# A Nanobody Against a Bacterial TerB Family Protein

The target is a bacterial TerB family tellurite resistance protein.

Target sequence: MTEPVESSFEDLTRAERMLLLRFVCSFAWADFEVRDEEVRFVRALVHRLEFDAEERREVAGWLDRPPSAESVDPRAIPRRHRELFLAAAECVVAVDGEIAIEEQESLEVLEKILGEV

Starting nanobody, numbered sequentially rather than by an antibody scheme: QVQLVETGGGLVQPGGSLRLSCTASGFHFEVFEMHWVRQAPGKGLEWLSSIFDGGDETSYADSVKGRFTISRDNAKNTLYLQMNSLQPDDTAVYFCAREDPGSPHGDLDYWGQGTQVTVSS

In silico complex, binder last:
Amino acid sequence: MTEPVESSFEDLTRAERMLLLRFVCSFAWADFEVRDEEVRFVRALVHRLEFDAEERREVAGWLDRPPSAESVDPRAIPRRHRELFLAAAECVVAVDGEIAIEEQESLEVLEKILGEV
Amino acid sequence: QVQLVETGGGLVQPGGSLRLSCTASGFHFEVFEMHWVRQAPGKGLEWLSSIFDGGDETSYADSVKGRFTISRDNAKNTLYLQMNSLQPDDTAVYFCAREDPGSPHGDLDYWGQGTQVTVSS
Repeated sequence: MTEPVESSFEDLTRAERMLLLRFVCSFAWADFEVRDEEVRFVRALVHRLEFDAEERREVAGWLDRPPSAESVDPRAIPRRHRELFLAAAECVVAVDGEIAIEEQESLEVLEKILGEV
Repeated sequence: QVQLVETGGGLVQPGGSLRLSCTASGFHFEVFEMHWVRQAPGKGLEWLSSIFDGGDETSYADSVKGRFTISRDNAKNTLYLQMNSLQPDDTAVYFCAREDPGSPHGDLDYWGQGTQVTVSS
């Protein structure tokens, strides 16, 4: 599998881009705080995905308070984007060079859920 | 804890200029829309200006449009208001404030203590 050919951020619909950011922000909160490095990663994604002002405000809300558990259902991730979403979640939790135990546990649960489909 | 601290106020003659600064701490300043609001003696709060998180979109009240310029430096966690062509009616306490991103009405959830600007000849 070659990462640049199968799926990229440009392949996401607007709804899928928002879903991606909800997941990424949820993972940033896995250790109960959001670090400056994670904010910078999220802002880079927001810029890359060309979010408008209202979408950026929604993301700011998720960086201030975690997204609701009901809004981050891993089973809602389209099958074609599973590896992209997992890669983004791994990137945000690893931006400072270490993965907290809570973040690793969340990634393991996500991988299991996605593999059962 | 969220803190906003305004500086740069003072006494200025009509026609003069001042630049206000607001230093933010205790939150990720770069993701929030920020505002300037003033309160003249004996009057209510008057909204003046807002700036989006990236600094690329700004809005102004008609009373200050063309004379005041809002800007931000996200690397320094600082919001600015450049005030030109000041008149006695601009005399007020000036506050910076953070917009609550969870508010459907754009409510301002954190405010600084304000800095006094006095314009008199």

All structures and changes in binding described here are computed predictions, not laboratory measurements.

## 1. P101W

The P101W mutant is predicted to lose much of its affinity for the target. In the starting binder, Pro101 of CDR3 rests against Ala60 and Gly61 on a target helix. With tryptophan there, no reliable complex emerges. Alanine and glycine let a partner come very close to the helix, and a spot that fits a compact proline probably has no room for an indole.

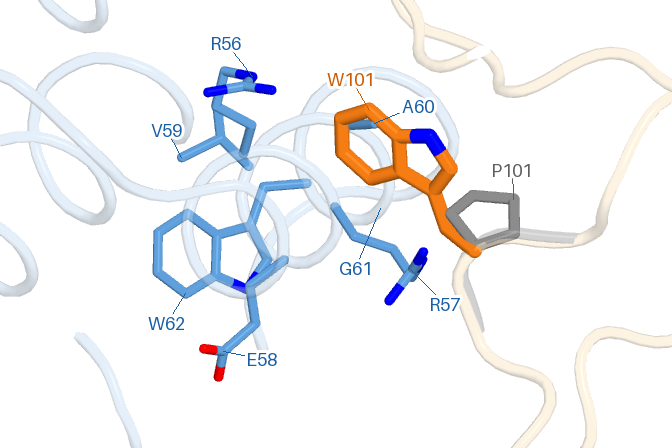
P101W is laid onto the earlier pose near target Arg57, Ala60 and Gly61, with the old side chain gray, the new one orange and target residues blue. Throughout, dashed lines are the polar contacts of just the one model drawn; the text goes by what most predictions agree on, which may be fewer bonds.

## 2. E30A

If E30A is applied to the binder, predicted binding falls sharply. Glu30 in CDR1 lies against target Val39 and Arg43, and its backbone hydrogen-bonds to Arg43. The mutant cannot be placed on the target with confidence. Alanine could still offer the backbone bond, so the loss more likely reflects missing side-chain packing or the removal of a negative charge near the arginine.

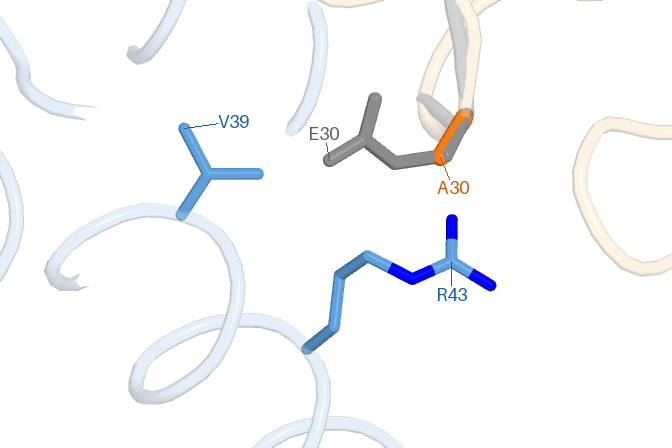
E30A is superimposed on the earlier pose beside target Val39 and Arg43.

## 3. F32Y

With F32Y, modelled binding weakens greatly. The ring of Phe32 in CDR1 leans on target Asp64, whereas the tyrosine mutant has no well-defined binding mode. The only addition is a hydroxyl, which may be crowded or lack a partner, but the contacts do not explain so large an effect.

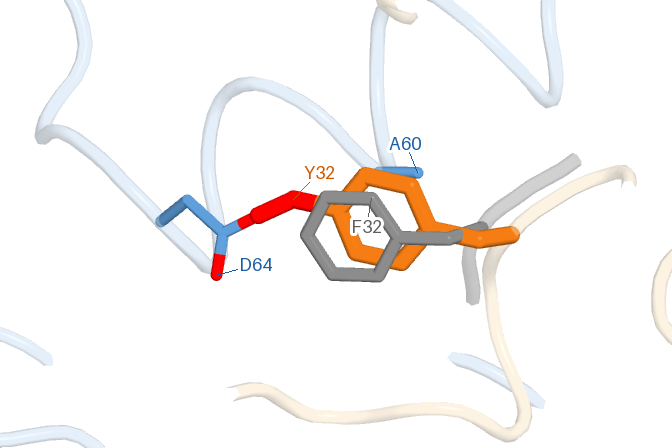
F32Y is shown with target Ala60 and Asp64.

## 4. H28T

Compared with the starting design, the H28T mutant is expected to bind far more weakly. His28 in CDR1 hydrogen-bonds to target Asp36 and to the backbone of Val34, while lying against Asp36 and Val39. The mutant's placement is uncertain. Threonine can also form hydrogen bonds, but its short, branched side chain probably cannot span these partners as an imidazole does.

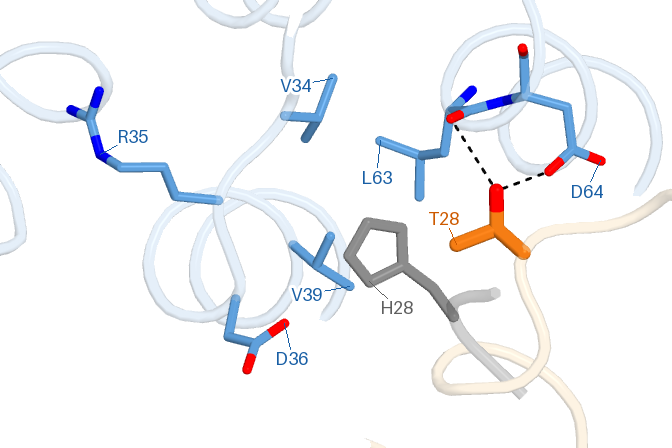
H28T appears among target residues including Val34, Asp36 and Val39.

## 5. H28P/F52G

H28P/F52G is predicted to make the nanobody a looser binder. Proline removes the hydrogen-bonding ring that His28 offers to target Val34 and Asp36, and glycine removes the CDR2 ring, Phe52, that covers target Ala53. No dependable pose results, and either change could be responsible. The starting sequence remains the best design so far.

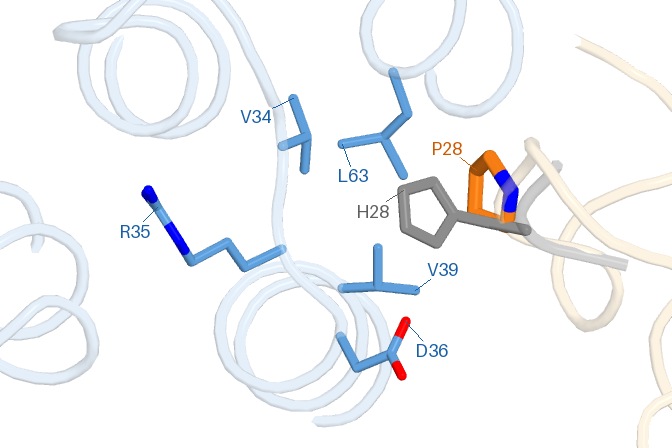
The H28P change is shown near target Val34, Asp36 and Val39.

## 6. G102H

The G102H mutant is predicted to gain a great deal of affinity. Gly102 in CDR3 has no lasting contact with the target. Histidine settles against target Gly61 and Arg65 and hydrogen-bonds to Asp64 and Arg65, where a helix gives way to a loop. A flat ring that can both donate and accept hydrogen bonds seems well suited to this polar edge. G102H is carried forward.

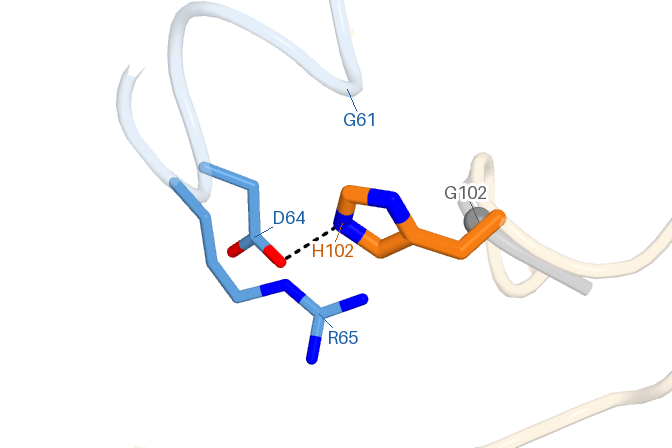
G102H is shown with target Gly61, Asp64 and Arg65.

## 7. H28P

If H28P alone is applied to the best design so far, computed binding drops steeply. Proline still touches target Val39, but the hydrogen bonds to Val34 and Asp36 disappear, along with the packing against Asp36. Nonpolar contact is apparently not enough at binder position 28, which suggests that much of the value of histidine lies in its polar ring.

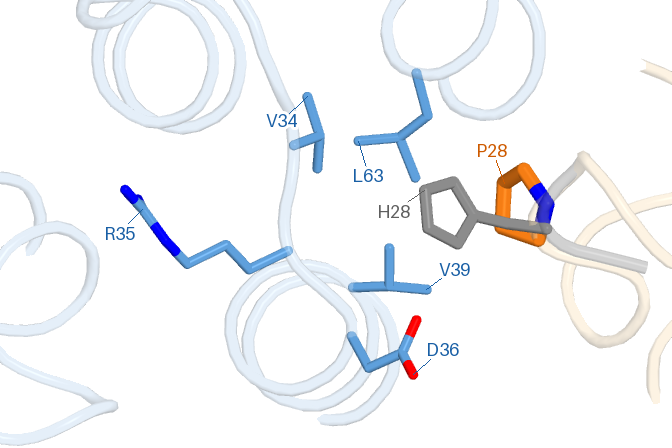
H28P is seen beside target Val34, Asp36, Val39 and Leu63.

## 8. H28P/E33F

With H28P/E33F, predicted binding weakens severely. The binder gives up both the His28 hydrogen bonds and the salt bridge from Glu33 in CDR1 to target Arg57, and no credible arrangement of the complex is found. Because H28P is already very costly alone, this mutant says little about phenylalanine at position 33.

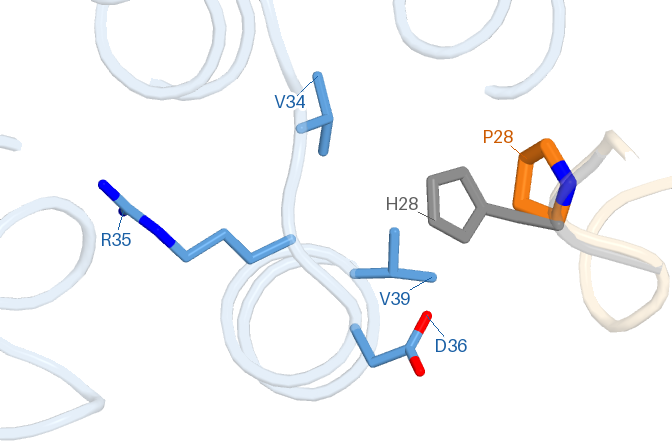
The H28P change is overlaid on the earlier pose near target Val34, Asp36 and Val39.

## 9. E33F

Set against the best design so far, the E33F mutant is expected to bind more tightly. The salt bridge to target Arg57 gives way to packing of the new ring against target Ala53 and Arg57. An exposed ion pair pays a price for shedding water, so contact with a methyl group and the long arginine side chain may be worth more here. The loss in mutant 8 now points to H28P. E33F is kept alongside G102H.

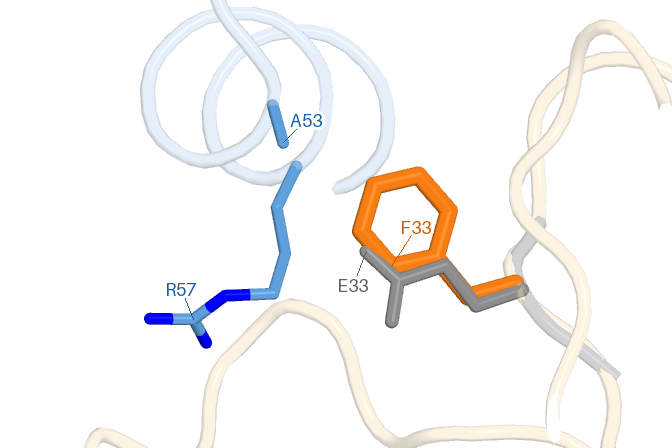
E33F is shown with target Ala53 and Arg57.

## 10. D53E

D53E likely makes the nanobody a looser binder, according to the prediction. Asp53 in CDR2 forms a salt bridge with target Arg56. Glutamate preserves that bridge and also lies against the arginine, so the contacts do not account for the decline. The extra methylene may impose strain or add flexibility that must be surrendered on binding.

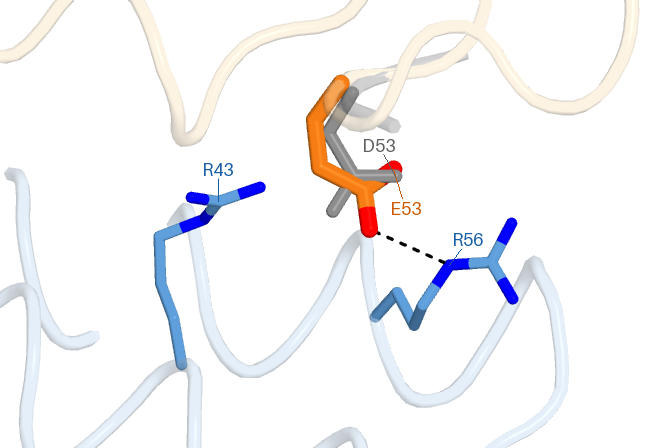
D53E appears beside target Arg43 and Arg56.

## 11. E30Q/H102Q

The E30Q/H102Q mutant is predicted to lose affinity. Binder Gln30 reproduces the contacts of glutamate with target Val39 and Arg43. Binder Gln102, however, only hydrogen-bonds to the backbone of target Gly61, abandoning the histidine's packing and its bonds to Asp64 and Arg65. Position 102 is the likelier cause, although the lost charge at position 30 may contribute.

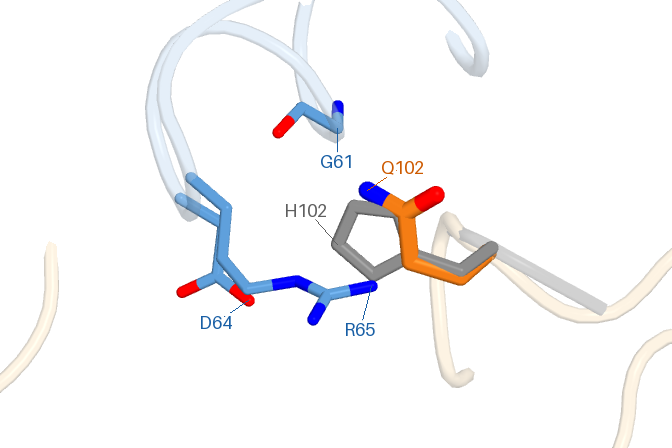
The H102Q change is shown with target Gly61, Asp64 and Arg65.

## 12. V31F/F52W

If V31F/F52W is applied, modelled binding goes down. Val31 in CDR1 sits among target Arg43, Ala60 and Leu63, and phenylalanine additionally reaches Val39, Val42 and Val59. Binder Trp52 adds target Arg56 to the Ala53 contact, and binder Phe32 now meets target Ala60.

Yet binder His28 loses its hydrogen bonds to target Val34 and Asp36 and no longer rests on Asp36. The added bulk, from either change or both, seems to buy more packing at the expense of a more valuable polar anchor.

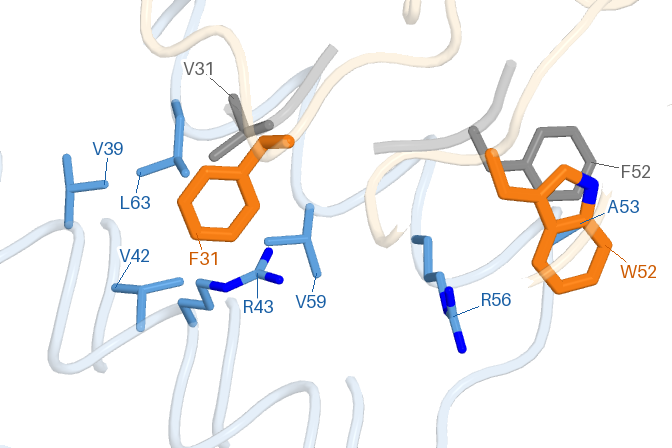
V31F/F52W is shown among target residues including Val39, Arg43, Ala53, Arg56 and Leu63.

## 13. H102N

With H102N, computed binding weakens greatly. Binder His102 lies against target Gly61, Asp64 and Arg65 and hydrogen-bonds to Asp64 and Arg65, while asparagine only grazes these residues. An amide can mimic part of an imidazole's hydrogen bonding, but here, as with glutamine, it appears to lack the necessary shape and packing surface.

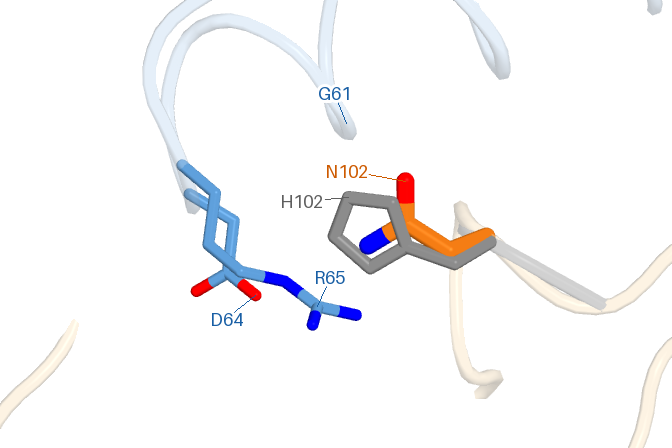
H102N is seen next to target Gly61, Asp64 and Arg65.

## 14. H28V/E99D

Relative to the best design so far, the H28V/E99D mutant is expected to bind far more weakly. Valine cannot supply the side-chain hydrogen bonds to target Val34 and Asp36, and aspartate shortens Glu99, the CDR3 residue that forms a salt bridge with target Arg57. The resulting pose is too uncertain to interpret. Earlier replacements of His28 cast suspicion on H28V, but this mutant does not separate the changes.

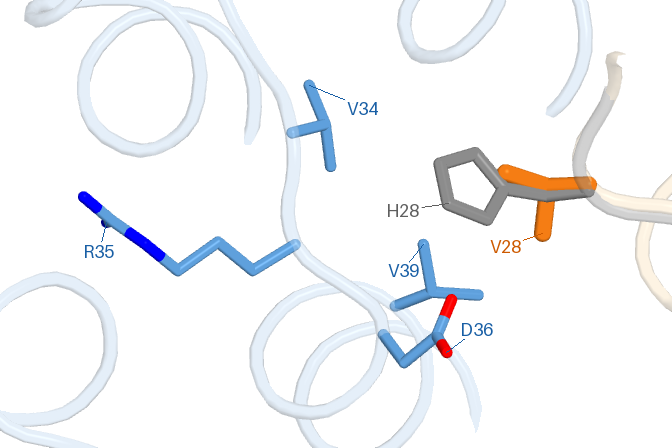
The H28V change is laid onto the earlier pose beside target Val34, Asp36 and Val39.

## 15. P101L

P101L is predicted to make the nanobody a much looser binder. The proline's fit against target Ala60 and Gly61 is lost, and no convincing complex takes its place. Leucine is much smaller than tryptophan yet is also poorly tolerated, suggesting that this position needs the compactness of proline, its restraint on the CDR3 backbone, or both.

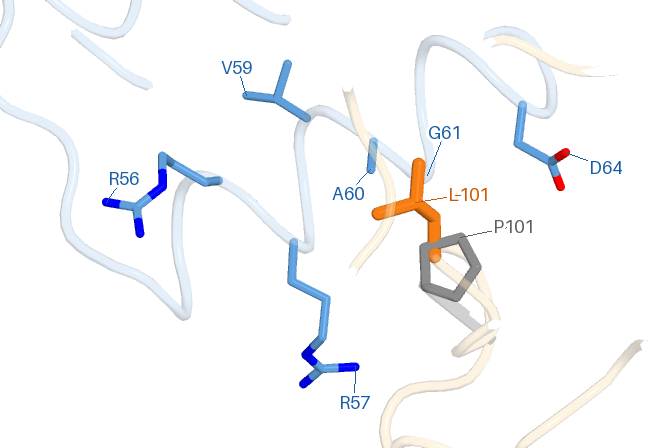
P101L is superimposed on the earlier pose near target Arg57, Ala60, Gly61 and Asp64.

## 16. F33L/E99D

The F33L/E99D mutant is predicted to gain affinity. Where binder Phe33 rests on target Ala53 and Arg57, leucine merely brushes Arg57. Binder Asp99 keeps the salt bridge to that arginine and now also packs against it, and the backbone of binder Asp100 gains a hydrogen bond to it. The smaller side chains may let CDR3 close around target Arg57, though neither change can be credited alone. Both are carried forward.

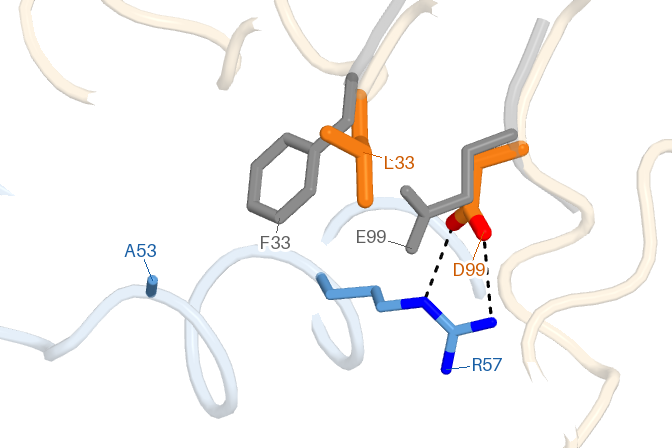
F33L/E99D is shown with target Ala53 and Arg57.

## 17. H28T/H102G

If H28T/H102G is applied, predicted binding falls steeply. The binder loses the histidine that engages target Val34 and Asp36 as well as the one that engages Asp64 and Arg65, and it can no longer be positioned reliably. This agrees with mutants 4 and 6, in which histidine is strongly preferred at each position separately.

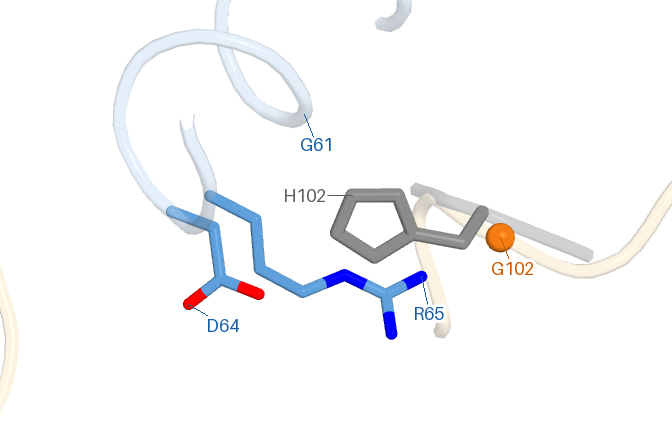
The H102G change is overlaid on the earlier pose with target Gly61, Asp64 and Arg65.

## 18. L33Y/F52L

With L33Y/F52L, modelled binding weakens greatly. Binder Leu33 lightly touches target Arg57 and binder Phe52 covers target Ala53, but neither replacement holds a consistent contact. The nanobody shifts on the target, and its Asp53 stops packing against target Arg56. Loss of the ring at position 52 or a poor fit of tyrosine at position 33 could underlie the movement.

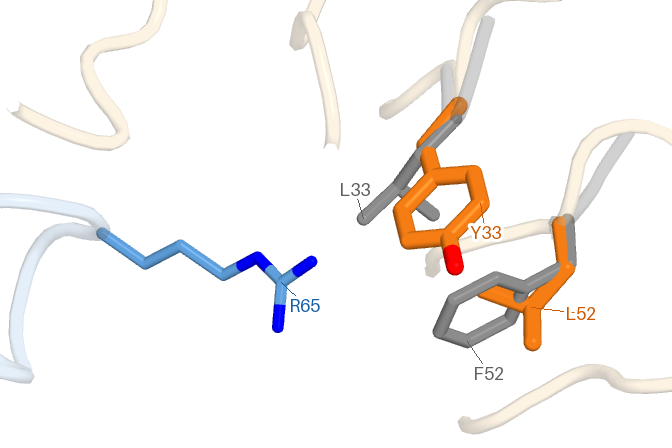
L33Y/F52L is shown with target Arg65, the old binder being laid onto the new pose.

## What the target asks of a binder

The best design overall is mutant 16, which differs from the start by E33L/E99D/G102H. It is predicted to bind far better than the starting nanobody, through a confidently modelled interface.

Final sequence: QVQLVETGGGLVQPGGSLRLSCTASGFHFEVFLMHWVRQAPGKGLEWLSSIFDGGDETSYADSVKGRFTISRDNAKNTLYLQMNSLQPDDTAVYFCARDDPHSPHGDLDYWGQGTQVTVSS

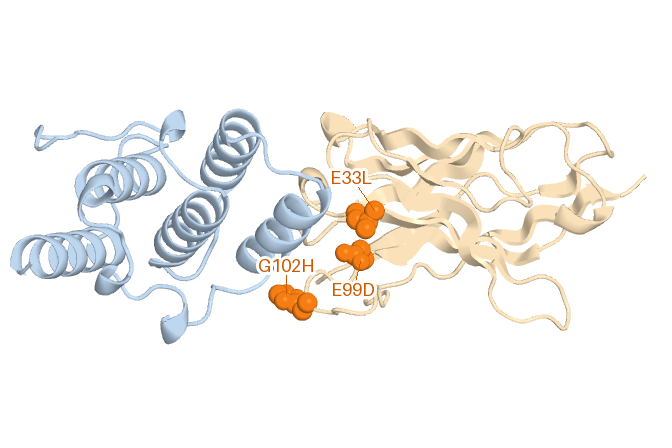
The final complex is shown with the target pale blue, the binder pale orange and the side chains that differ from the start as orange spheres.

The predictions favor histidines at binder positions 28 and 102, each combining packing with hydrogen bonds. His28 engages target Val34, Asp36 and Val39, and His102 engages target Gly61, Asp64 and Arg65. They also favor closely fitting binder residues against the target helices: Glu30 on Val39 and Arg43, Val31 on Arg43, Ala60 and Leu63, Phe32 on Asp64, Phe52 on Ala53, and Pro101 on Ala60 and Gly61.

Complementary charges complete the modelled interface. Binder Asp53 and Glu57 pair with target Arg56, and binder Arg98 with target Asp64. Target Arg57 is held by binder Asp99 and the backbones of Asp100 and Ser103. Binder position 33 needs no charge: phenylalanine is preferred to glutamate, and leucine together with Asp99 does better still.

The predictions argue against replacing either histidine, enlarging Pro101, adding a hydroxyl to Phe32, trimming Glu30 to alanine or lengthening Asp53. They also disfavor enlarging positions 31 and 52 together, which broadens the contact but costs the hydrogen bonds of His28.